The target is a CheW-like domain-containing protein from Cyanobacteriota.

Target sequence: MTSVLVSRSLPPLVKPVLKAVVFSIAGYRLALPMESVLRVVNAPPEMSASSAPQERSGMVELIHLGHLAIAVLNLYPHLSLKQSISRSVGASQGESQQGQFLVVTKVGGEICAIRVDTPPDLIELDASTIRQIPAPYQQNHPLSIASRVAVLPQGKATLAIFVLDMERVLRVIKD

Starting minibinder, 75 residues: SEEGFRRMFRGLVRMLRRQGMPVSDEDLRRIDSMSIEEMLEFWARVIEEARRRGHPDADWFEVLYRNLLEDAENQ

The predicted pose of the binder on its target:
């Protein structure tokens, strides 16, 4: 019996998407790729003693999750270098939960957490909506921690979600 | 500072040119003498032109404009 060389029809092209965990910090809508996020936890009570984390001295704090000690990164001082785009709209709605959640992420084999203001949400972002952050924003600007942005039309408005680059985040923390 | 804003703005306008928008060498030189308001007006005209051409990045240029407006308000 001769085997039939049947060219199997290719499956439909999968629409390229970025599965992203989206959250807010200081009025910015930010994201991490889903595959880099290990879990989300409530910030421990001792971290929540202040509703507004201290500038610079509060940028890194150690916590234990079980037997594992991890660094918690506070991006508020960096993102507050200037007033946020959502200052007139989002600031009044997001303030009650400032820094109440930790997004535990893995970067280059290391585990750390990011202190965030809203419960993260999983969203699929079409790759076609993603743009690179321009070079002028790479130094001394709140957006210097992002490499990409998802630009989503929303009726007559445009929604922007900034995708964090953890290498850039770590560079800002080191400074 | 206004000089910091101008430096950032000039870099962004160079990016517009790399994305195919019609930015001349004269336009780049004129940035040195523009007020912040004139710089914002220039960018707004770029957005209008991008939309007229159907440029795929027109919405992205609008996001950048909103950032520029916020930056200008902090000057």
């Amino acid at each position: 019996m001769t085997s039939v060389l049947v060219s199997r029809s290719l499956p439909p092209l999968v629409k390229p998407v970025l599965k992203a965990v989206v959250f807010s910090i200081a009025g910015y809508r930010l994201a991490l790729p889903m595959e880099s996020v290990l879990r989300v936890v409530n910030a421990p009570p001792e971290m929540s003693a202040s509703s507004a984390p201290q500038e610079r001295s509060g940028m890194v704090e150690l916590i234990h999750l079980g037997h594992l000690a991890i660094a918690v990164l506070n991006l508020y001082p960096h993102l507050s270098l200037k007033q946020s785009i959502s200052r007139s709209v989002g600031a009044s709605q997001g303030e009650s939960q400032q820094g109440q959640f930790l997004v535990v992420t893995k970067v280059g084999g290391e585990i750390c957490a990011i202190r965030v203001d809203t419960p993260p949400d999983l969203i699929e972002l079409d790759a076609s909506t993603i743009r690179q952050i321009p070079a002028p924003y790479q130094q001394n600007h709140p957006l210097s921690i992002a490499s990409r942005v998802a630009v989503l039309p929303q009726g007559k408005a445009t929604l922007a979600i900034f995708v964090l680059d953890m290498e850039r985040v770590l560079r800002v923390i080191k400074d | 500072s206004e000089e910091g804003f101008r430096r950032m703005f000039r870099g962004l306008v160079r990016m517009l040119r790399r994305q195919g928008m019609p930015v001349s060498d004269e336009d780049l030189r004129r940035i040195d003498s523009m007020s912040i308001e004139e710089m914002l007006e220039f960018w707004a005209r770029v957005i209008e032109e991008a939309r007229r051409r159907g440029h795929p990045d027109a919405d992205w240029f609008e996001v950048l404009y909103r950032n520029l407006l916020e930056d200008a308000e902090n000057q």

All structures and effects described here come from computational prediction, and real binding may differ.

## Trial 1: D57Y/W60Y

Q: The binder's D57, in a loop, forms a salt bridge with target R131, while its W60, on helix 4, rests against target R131 and V151. How does D57Y/W60Y affect the predicted favourability of binding?

A: It goes down, so the starting design remains the baseline. The binder adopts a different pose, with both tyrosines against target M34 and L122, and Y57 also reaching K19 and E124. The original pair probably helps locate the binder around R131.

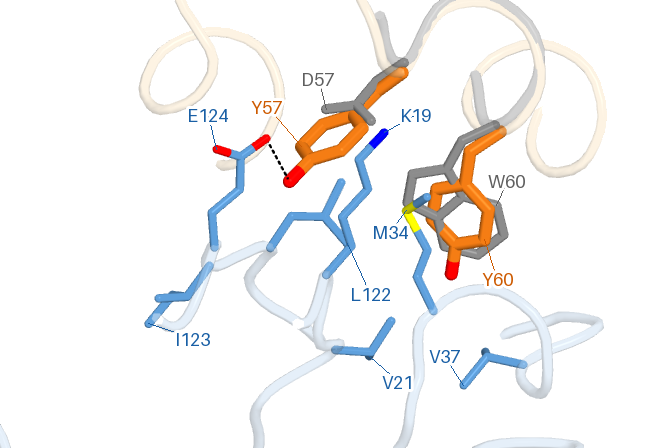
D57Y/W60Y with the old binder laid onto the new pose, showing old side chains in gray, new ones in orange, and target residues including K19, M34, L122 and E124 in blue. In every panel, a dashed line is a polar contact in that particular model; only those that persist from model to model count as bonds in the text.

## Trial 2: D57G/E70L

Q: Binder D57 pairs with target R131, and E70, on helix 4, only grazes target Q83. Does D57G/E70L give better predicted affinity than the baseline?

A: No, far poorer, and neither mutation is kept. The variant cannot be placed reliably on the target. Glycine removes the charge and may loosen the loop, but its effect cannot be separated from that of E70L.

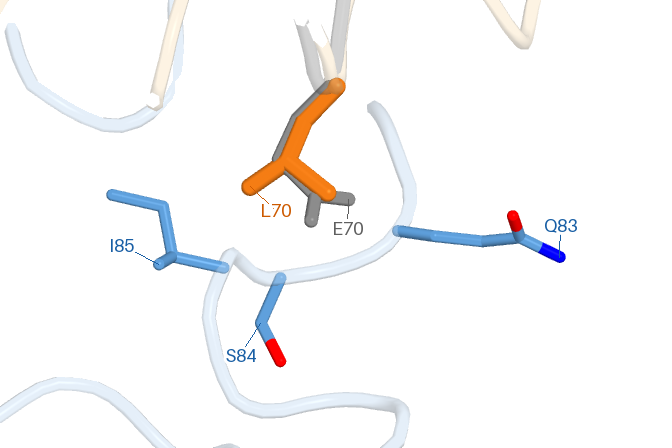
E70L near target Q83, S84 and I85, with the variant laid onto the baseline pose.

## Trial 3: D57Q

Q: Glutamine keeps binder position 57 polar but removes the negative charge facing target R131. Does D57Q cost anything in predicted binding?

A: Yes, a great deal, so D57 stays. No convincing bound arrangement emerges. Glutamine can form hydrogen bonds but not a salt bridge, which suggests that the charge matters, though aspartate may also help shape the loop.

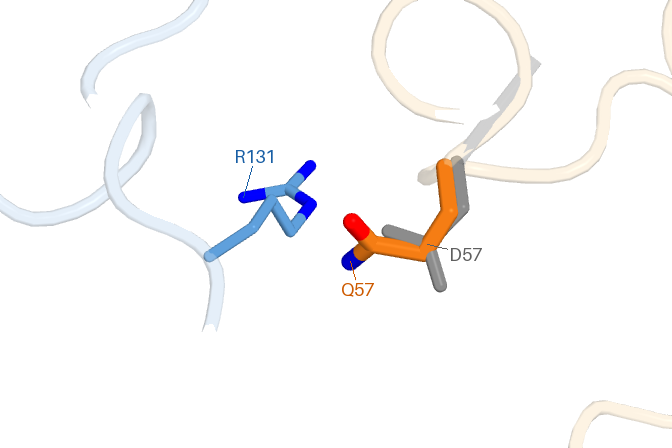
D57Q beside target R131, with the variant laid onto the baseline pose.

## Trial 4: L64V

Q: L64, on the binder's helix 4, lies against the rings of target P134 and Y137. Is the L64V variant predicted to be a stronger binder?

A: No, it is predicted to be much weaker, and the baseline stands. There is no dependable pose to inspect. Valine branches close to the backbone and suits helices less well than leucine, so it may disturb the helix that carries most of the interface.

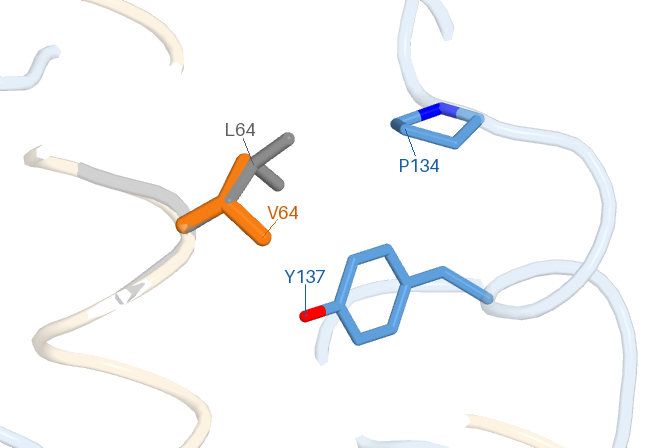
L64V near target P134 and Y137, with the variant superimposed on the baseline pose.

## Trial 5: L64F/R66V

Q: On helix 4, binder L64 touches target P134 and Y137, and binder R66 hydrogen-bonds to the backbone of target T158. Is the binder expected to be worse after L64F/R66V?

A: Yes, far worse, and both mutations are dropped. Its position on the target becomes uncertain. A bulky ring could crowd the interface, while valine gives up a hydrogen bond and may strain the helix. Either could be responsible.

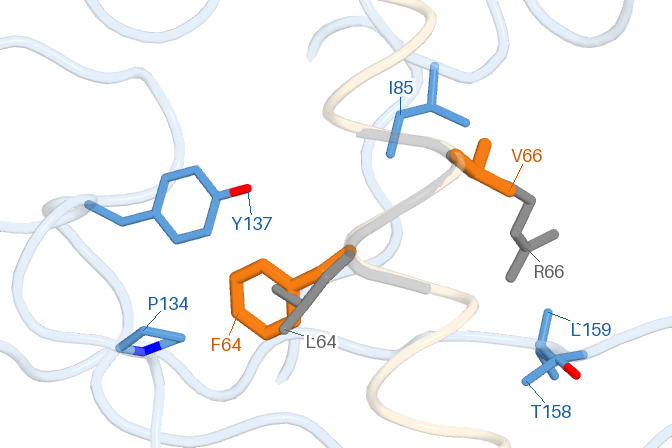
L64F/R66V laid onto the baseline pose, near target P134, Y137 and T158.

## Trial 6: N67L

Q: Binder N67, on helix 4, makes only glancing contact with target Y137, L143 and F162. Does N67L hurt or help predicted binding?

A: It helps greatly, and this variant becomes the baseline. L67 settles against target Y137 and L143. Farther along the helix, binder D71 gains a hydrogen bond to Y137, and binder N74 meets target K82. Leucine probably suits this hydrophobic patch better than asparagine, whose polar amide is costly to bury without hydrogen-bond partners.

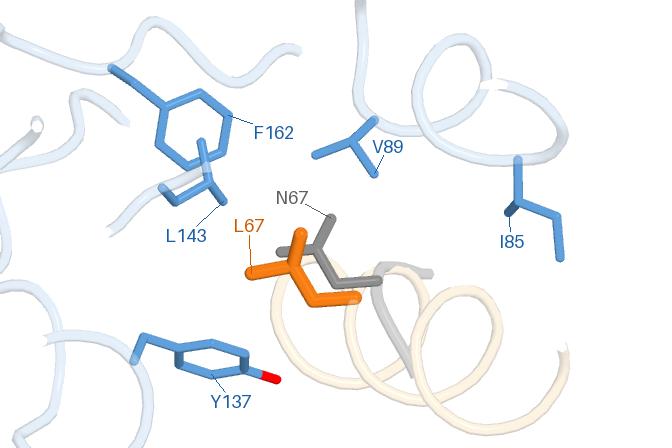
N67L among target residues including Y137, L143 and F162.

## Trial 7: L64F

Q: In the new baseline, binder L64 leans on target P134. What does L64F alone do to the computed favourability of binding?

A: It falls sharply, so leucine stays. F64 touches both P134 and Y137 on the target, and those contacts do not explain the loss. One possibility is that the large, rigid ring fits awkwardly between the helix and the target. Touching more residues need not mean fitting better.

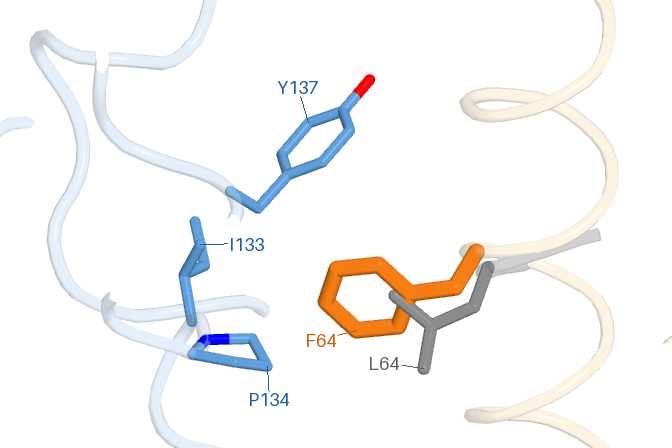
L64F beside target I133, P134 and Y137.

## Trial 8: L67A/D71E

Q: Binder L67 sits against target Y137 and L143. One helical turn later, D71 forms a salt bridge with target K82 and hydrogen bonds with Y137 and H141. Does L67A/D71E improve predicted affinity?

A: No, it is much poorer, and the baseline is unchanged. A67 reaches only Y137, E71 just brushes H141, and binder M15 loses contact with target P134. Alanine is probably too short to cover the patch, and glutamate may be too long for aspartate's polar contacts. Their shares of the loss are unknown.

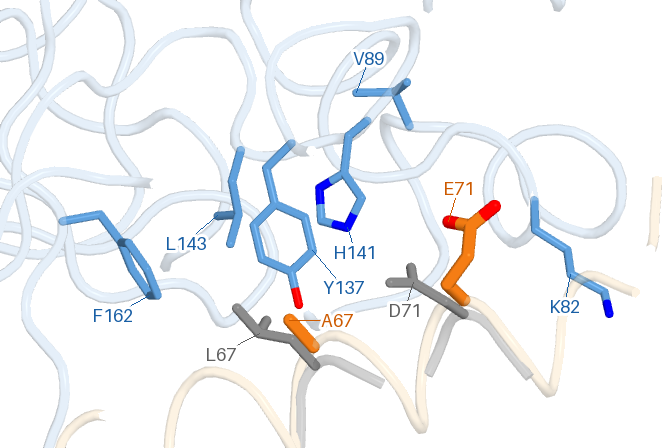
L67A/D71E with target residues including K82, Y137, H141 and L143.

## Trial 9: M15W

Q: M15, on the binder's helix 1, touches target P134. Does M15W carry a cost in modelled binding?

A: No, modelled binding improves, and M15W joins N67L in the baseline. W15 still touches P134. Binder W60 gains target I133 and binder N74 gains target Q83, while binder M8 leaves target P136 and binder D71 loses its hydrogen bond to target Y137. Aromatic faces often stack well on proline, so the broad tryptophan ring may cover P134 better.

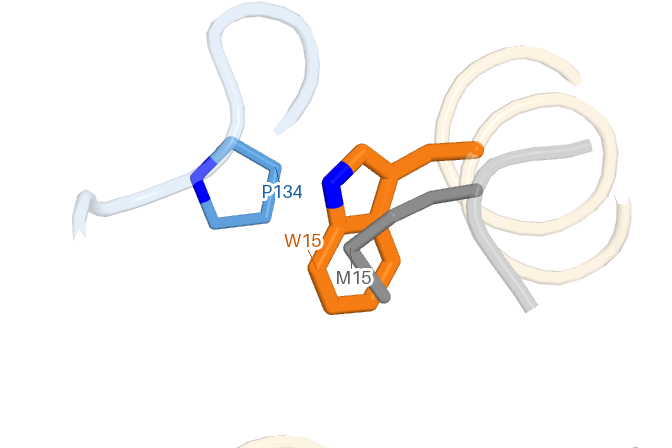
M15W next to target P134.

## Trial 10: W60F

Q: Binder W60, on helix 4, spreads across target R131, I133, P134, V149 and V151. Is the W60F variant expected to bind more strongly?

A: No, it is expected to bind about as well, and W60 stays. F60 retains R131, V149 and V151. Binder V63 shifts from target T158 to V151, binder E70 gains a hydrogen bond to target Y28, and binder N74 leaves target K82 and Q83. The smaller ring apparently covers the essential part of this surface.

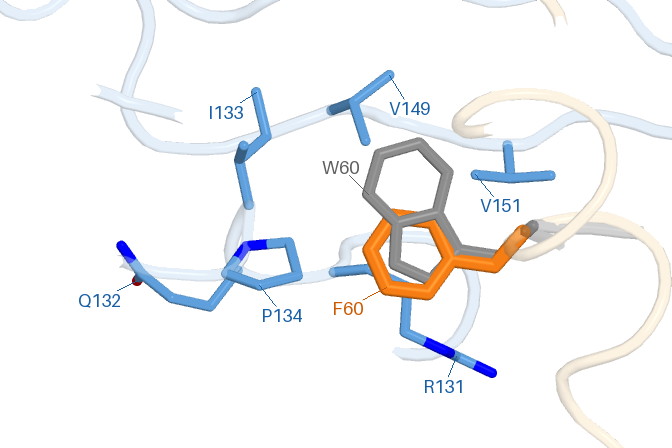
W60F against target residues including R131, I133, P134, V149 and V151.

## Trial 11: W15L

Q: Binder W15 presents an aromatic ring from helix 1 to target P134. Is predicted binding worse after W15L?

A: Yes, it is worse, so tryptophan is retained. L15 still meets P134. Binder M8 and V63 pick up target P136 and V151 respectively, but binder D57 sits less snugly against target R131, and binder W60 loses target I133. With both methionine and leucine trailing tryptophan, a broad ring seems to offer more here than hydrophobicity alone.

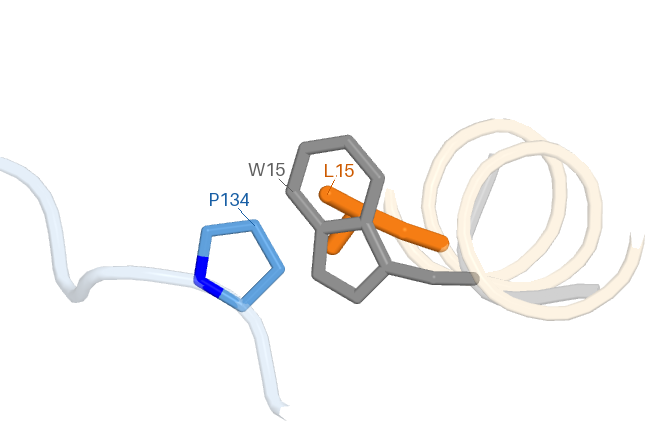
W15L next to target P134.

## Trial 12: M8F/D59R

Q: Binder M8, on helix 1, touches target Y137, while D59, on helix 4, only skims target V151, P153 and T158. Does M8F/D59R hurt or help computed binding?

A: It helps, and both mutations enter the baseline. F8 contacts target P136, Y137 and H141. R59 lies along target P153 and T158, hydrogen-bonding to T158 and to the backbone of G155, K156 and A157. Binder E62 also gains a hydrogen bond to T158, and binder L64 regains Y137, though binder L12 loses P136 and Y137.

Arginine has the reach and the donor groups to engage backbone carbonyls, and phenylalanine plausibly suits a cluster of rings. Either or both could account for the gain.

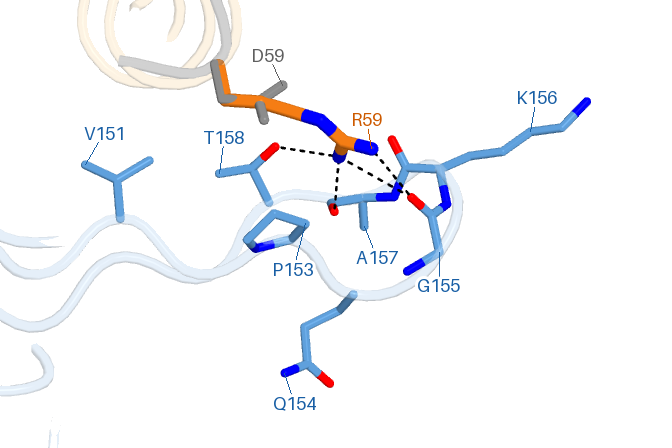
D59R beside target residues including P153, G155, K156, A157 and T158.

## Trial 13: R66E

Q: Binder R66, on helix 4, donates a hydrogen bond to the backbone of target T158. How does the charge reversal R66E affect the predicted favourability of binding?

A: It is essentially unaffected, and the baseline keeps R66. E66 makes no persistent contact with the target. The lost hydrogen bond seems dispensable, perhaps because binder R59 and E62 already engage the same stretch of target.

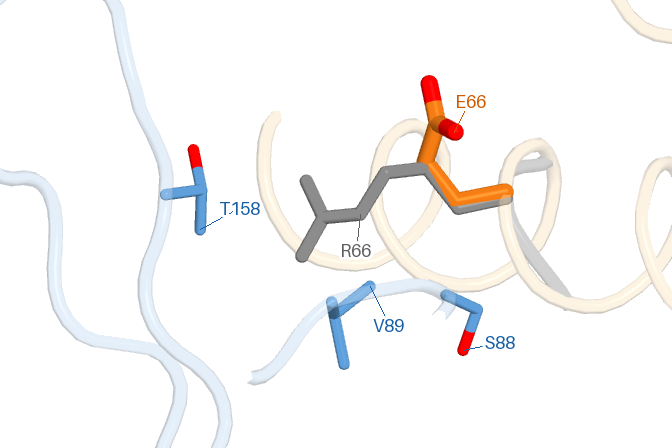
R66E near target S88, V89 and T158.

## Trial 14: D57P/R66E

Q: The binder's loop residue D57 lies against target R131 in a salt bridge, and its R66 bonds to the backbone of target T158. Does D57P/R66E give better predicted affinity than the baseline?

A: No, far poorer, and the pair is discarded. No trustworthy pose is found. Because R66E alone changes little, D57P is the likely cause, although the two could interact. Proline removes the charge facing R131 and restricts the loop's backbone.

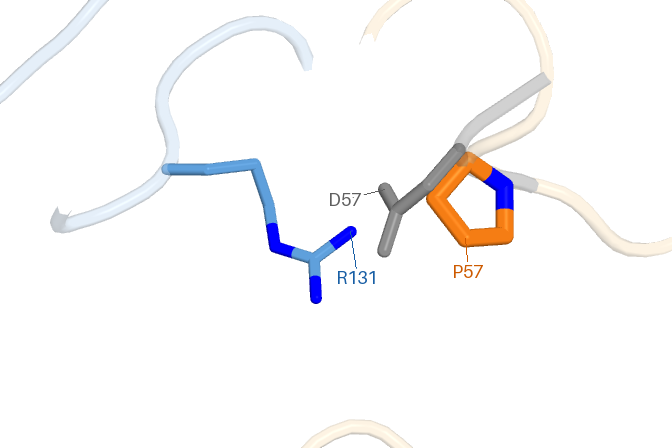
D57P beside target R131, with the variant laid onto the baseline pose.

## Trial 15: W60F

Q: With F8 and R59 now in the binder, its W60 still spans target R131, I133, P134, V149 and V151. Does W60F cost any predicted binding in this setting?

A: No, predicted binding holds, and the baseline stays as it is. F60 keeps all those partners except I133. Binder V63 again trades target T158 for V151, and binder E70 hydrogen-bonds to target Y28. A similar result in both backgrounds suggests that either aromatic ring serves here.

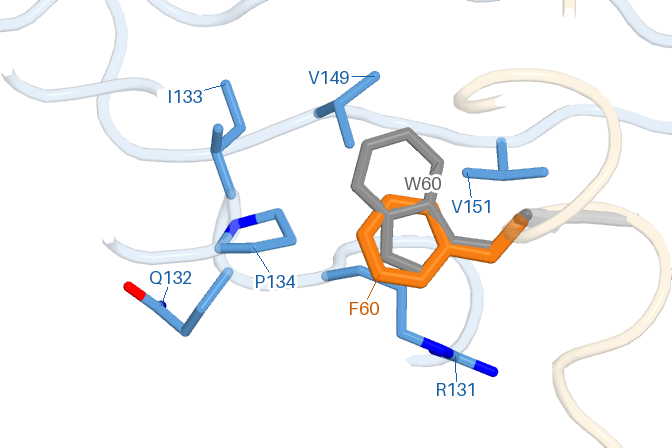
W60F with target residues including R131, P134, V149 and V151.

## Trial 16: L12Q/L67K

Q: Binder L12, on helix 1, touches target P134, while L67, on helix 4, nestles among target Y137, L143 and F162. Is the L12Q/L67K variant a stronger binder in the prediction?

A: No, it is predicted to be much weaker, and both leucines stay. Q12 contacts target P136 and Y137, hydrogen-bonding to the latter, while K67 keeps only F162. Binder W60 also gains F162, but binder R59, E62 and R66 each lose an interaction with target T158. A charge in the hydrophobic patch is a plausible cause, though L12Q may contribute too.

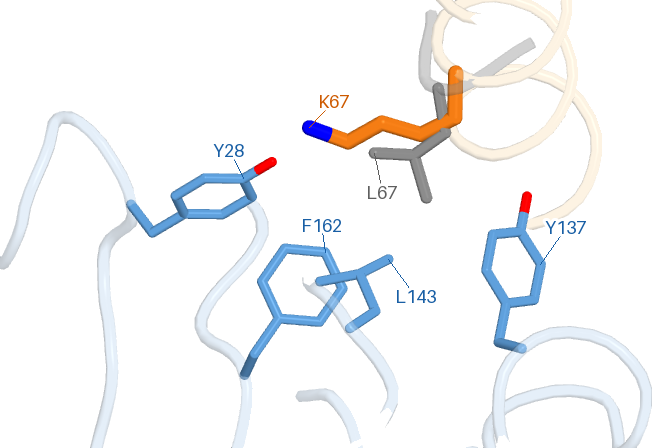
L67K among target Y28, Y137, L143 and F162.

## Trial 17: L64A

Q: Binder L64, on helix 4, contacts target P134 and Y137. Is the binder expected to be worse after L64A trims this side chain to a methyl group?

A: No, it is expected to bind about the same, and the baseline keeps L64. A64 scarcely reaches Y137. Binder L12 shifts from target P134 to P136 and Y137, and binder R66 loses its bond to the target backbone.

Bulk seems unnecessary here, perhaps because L12 compensates. Alanine also favours helices more than valine does, which could explain their different outcomes, although L64V was tested on an earlier baseline.

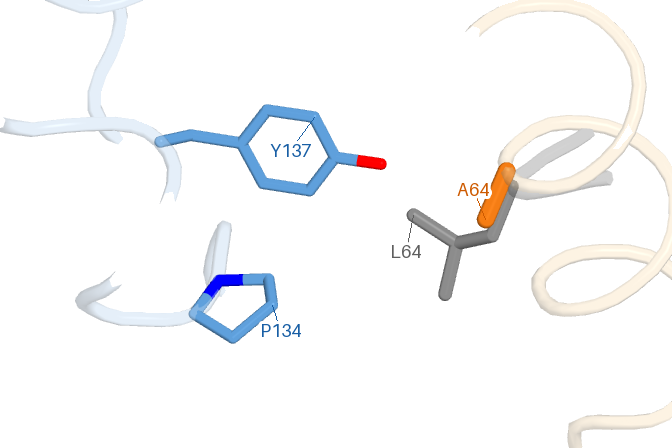
L64A beside target P134 and Y137.

## The final design

The best design carries M8F/M15W/D59R/N67L. Its predicted binding is far better than that of the starting design, and its interface is modelled with confidence.

Final sequence: SEEGFRRFFRGLVRWLRRQGMPVSDEDLRRIDSMSIEEMLEFWARVIEEARRRGHPDARWFEVLYRLLLEDAENQ

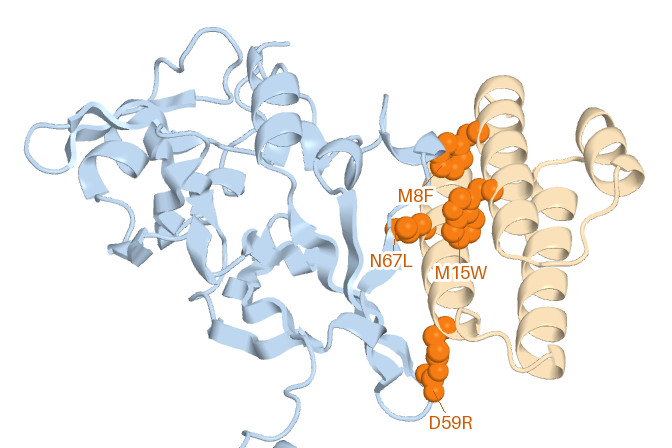
The whole final complex, with the target in pale blue, the binder in pale orange, and the side chains of M8F/M15W/D59R/N67L as orange spheres.

## What this target wants

The predictions favour hydrophobic cover around target P134 and Y137. The clearest gain comes from leucine at binder position 67, facing target Y137, L143 and F162. Binder position 15 prefers tryptophan over methionine or leucine against P134, while position 60 accepts tryptophan or phenylalanine against target R131, V149 and V151.

They also favour polar anchors, above all binder D57 paired with target R131. Binder R59, bonding to the target backbone from G155 to A157, and binder F8, beside target P136, Y137 and H141, are supported as a pair. Binder D71 is worth keeping near H141, though it was never changed alone, whereas R66 appears optional.

The changes to avoid in the binder are replacing D57 and putting valine or phenylalanine at position 64, where leucine serves and alanine is tolerated in the final design. Small or charged residues at position 67 also look unfavourable, though that evidence comes from paired mutations.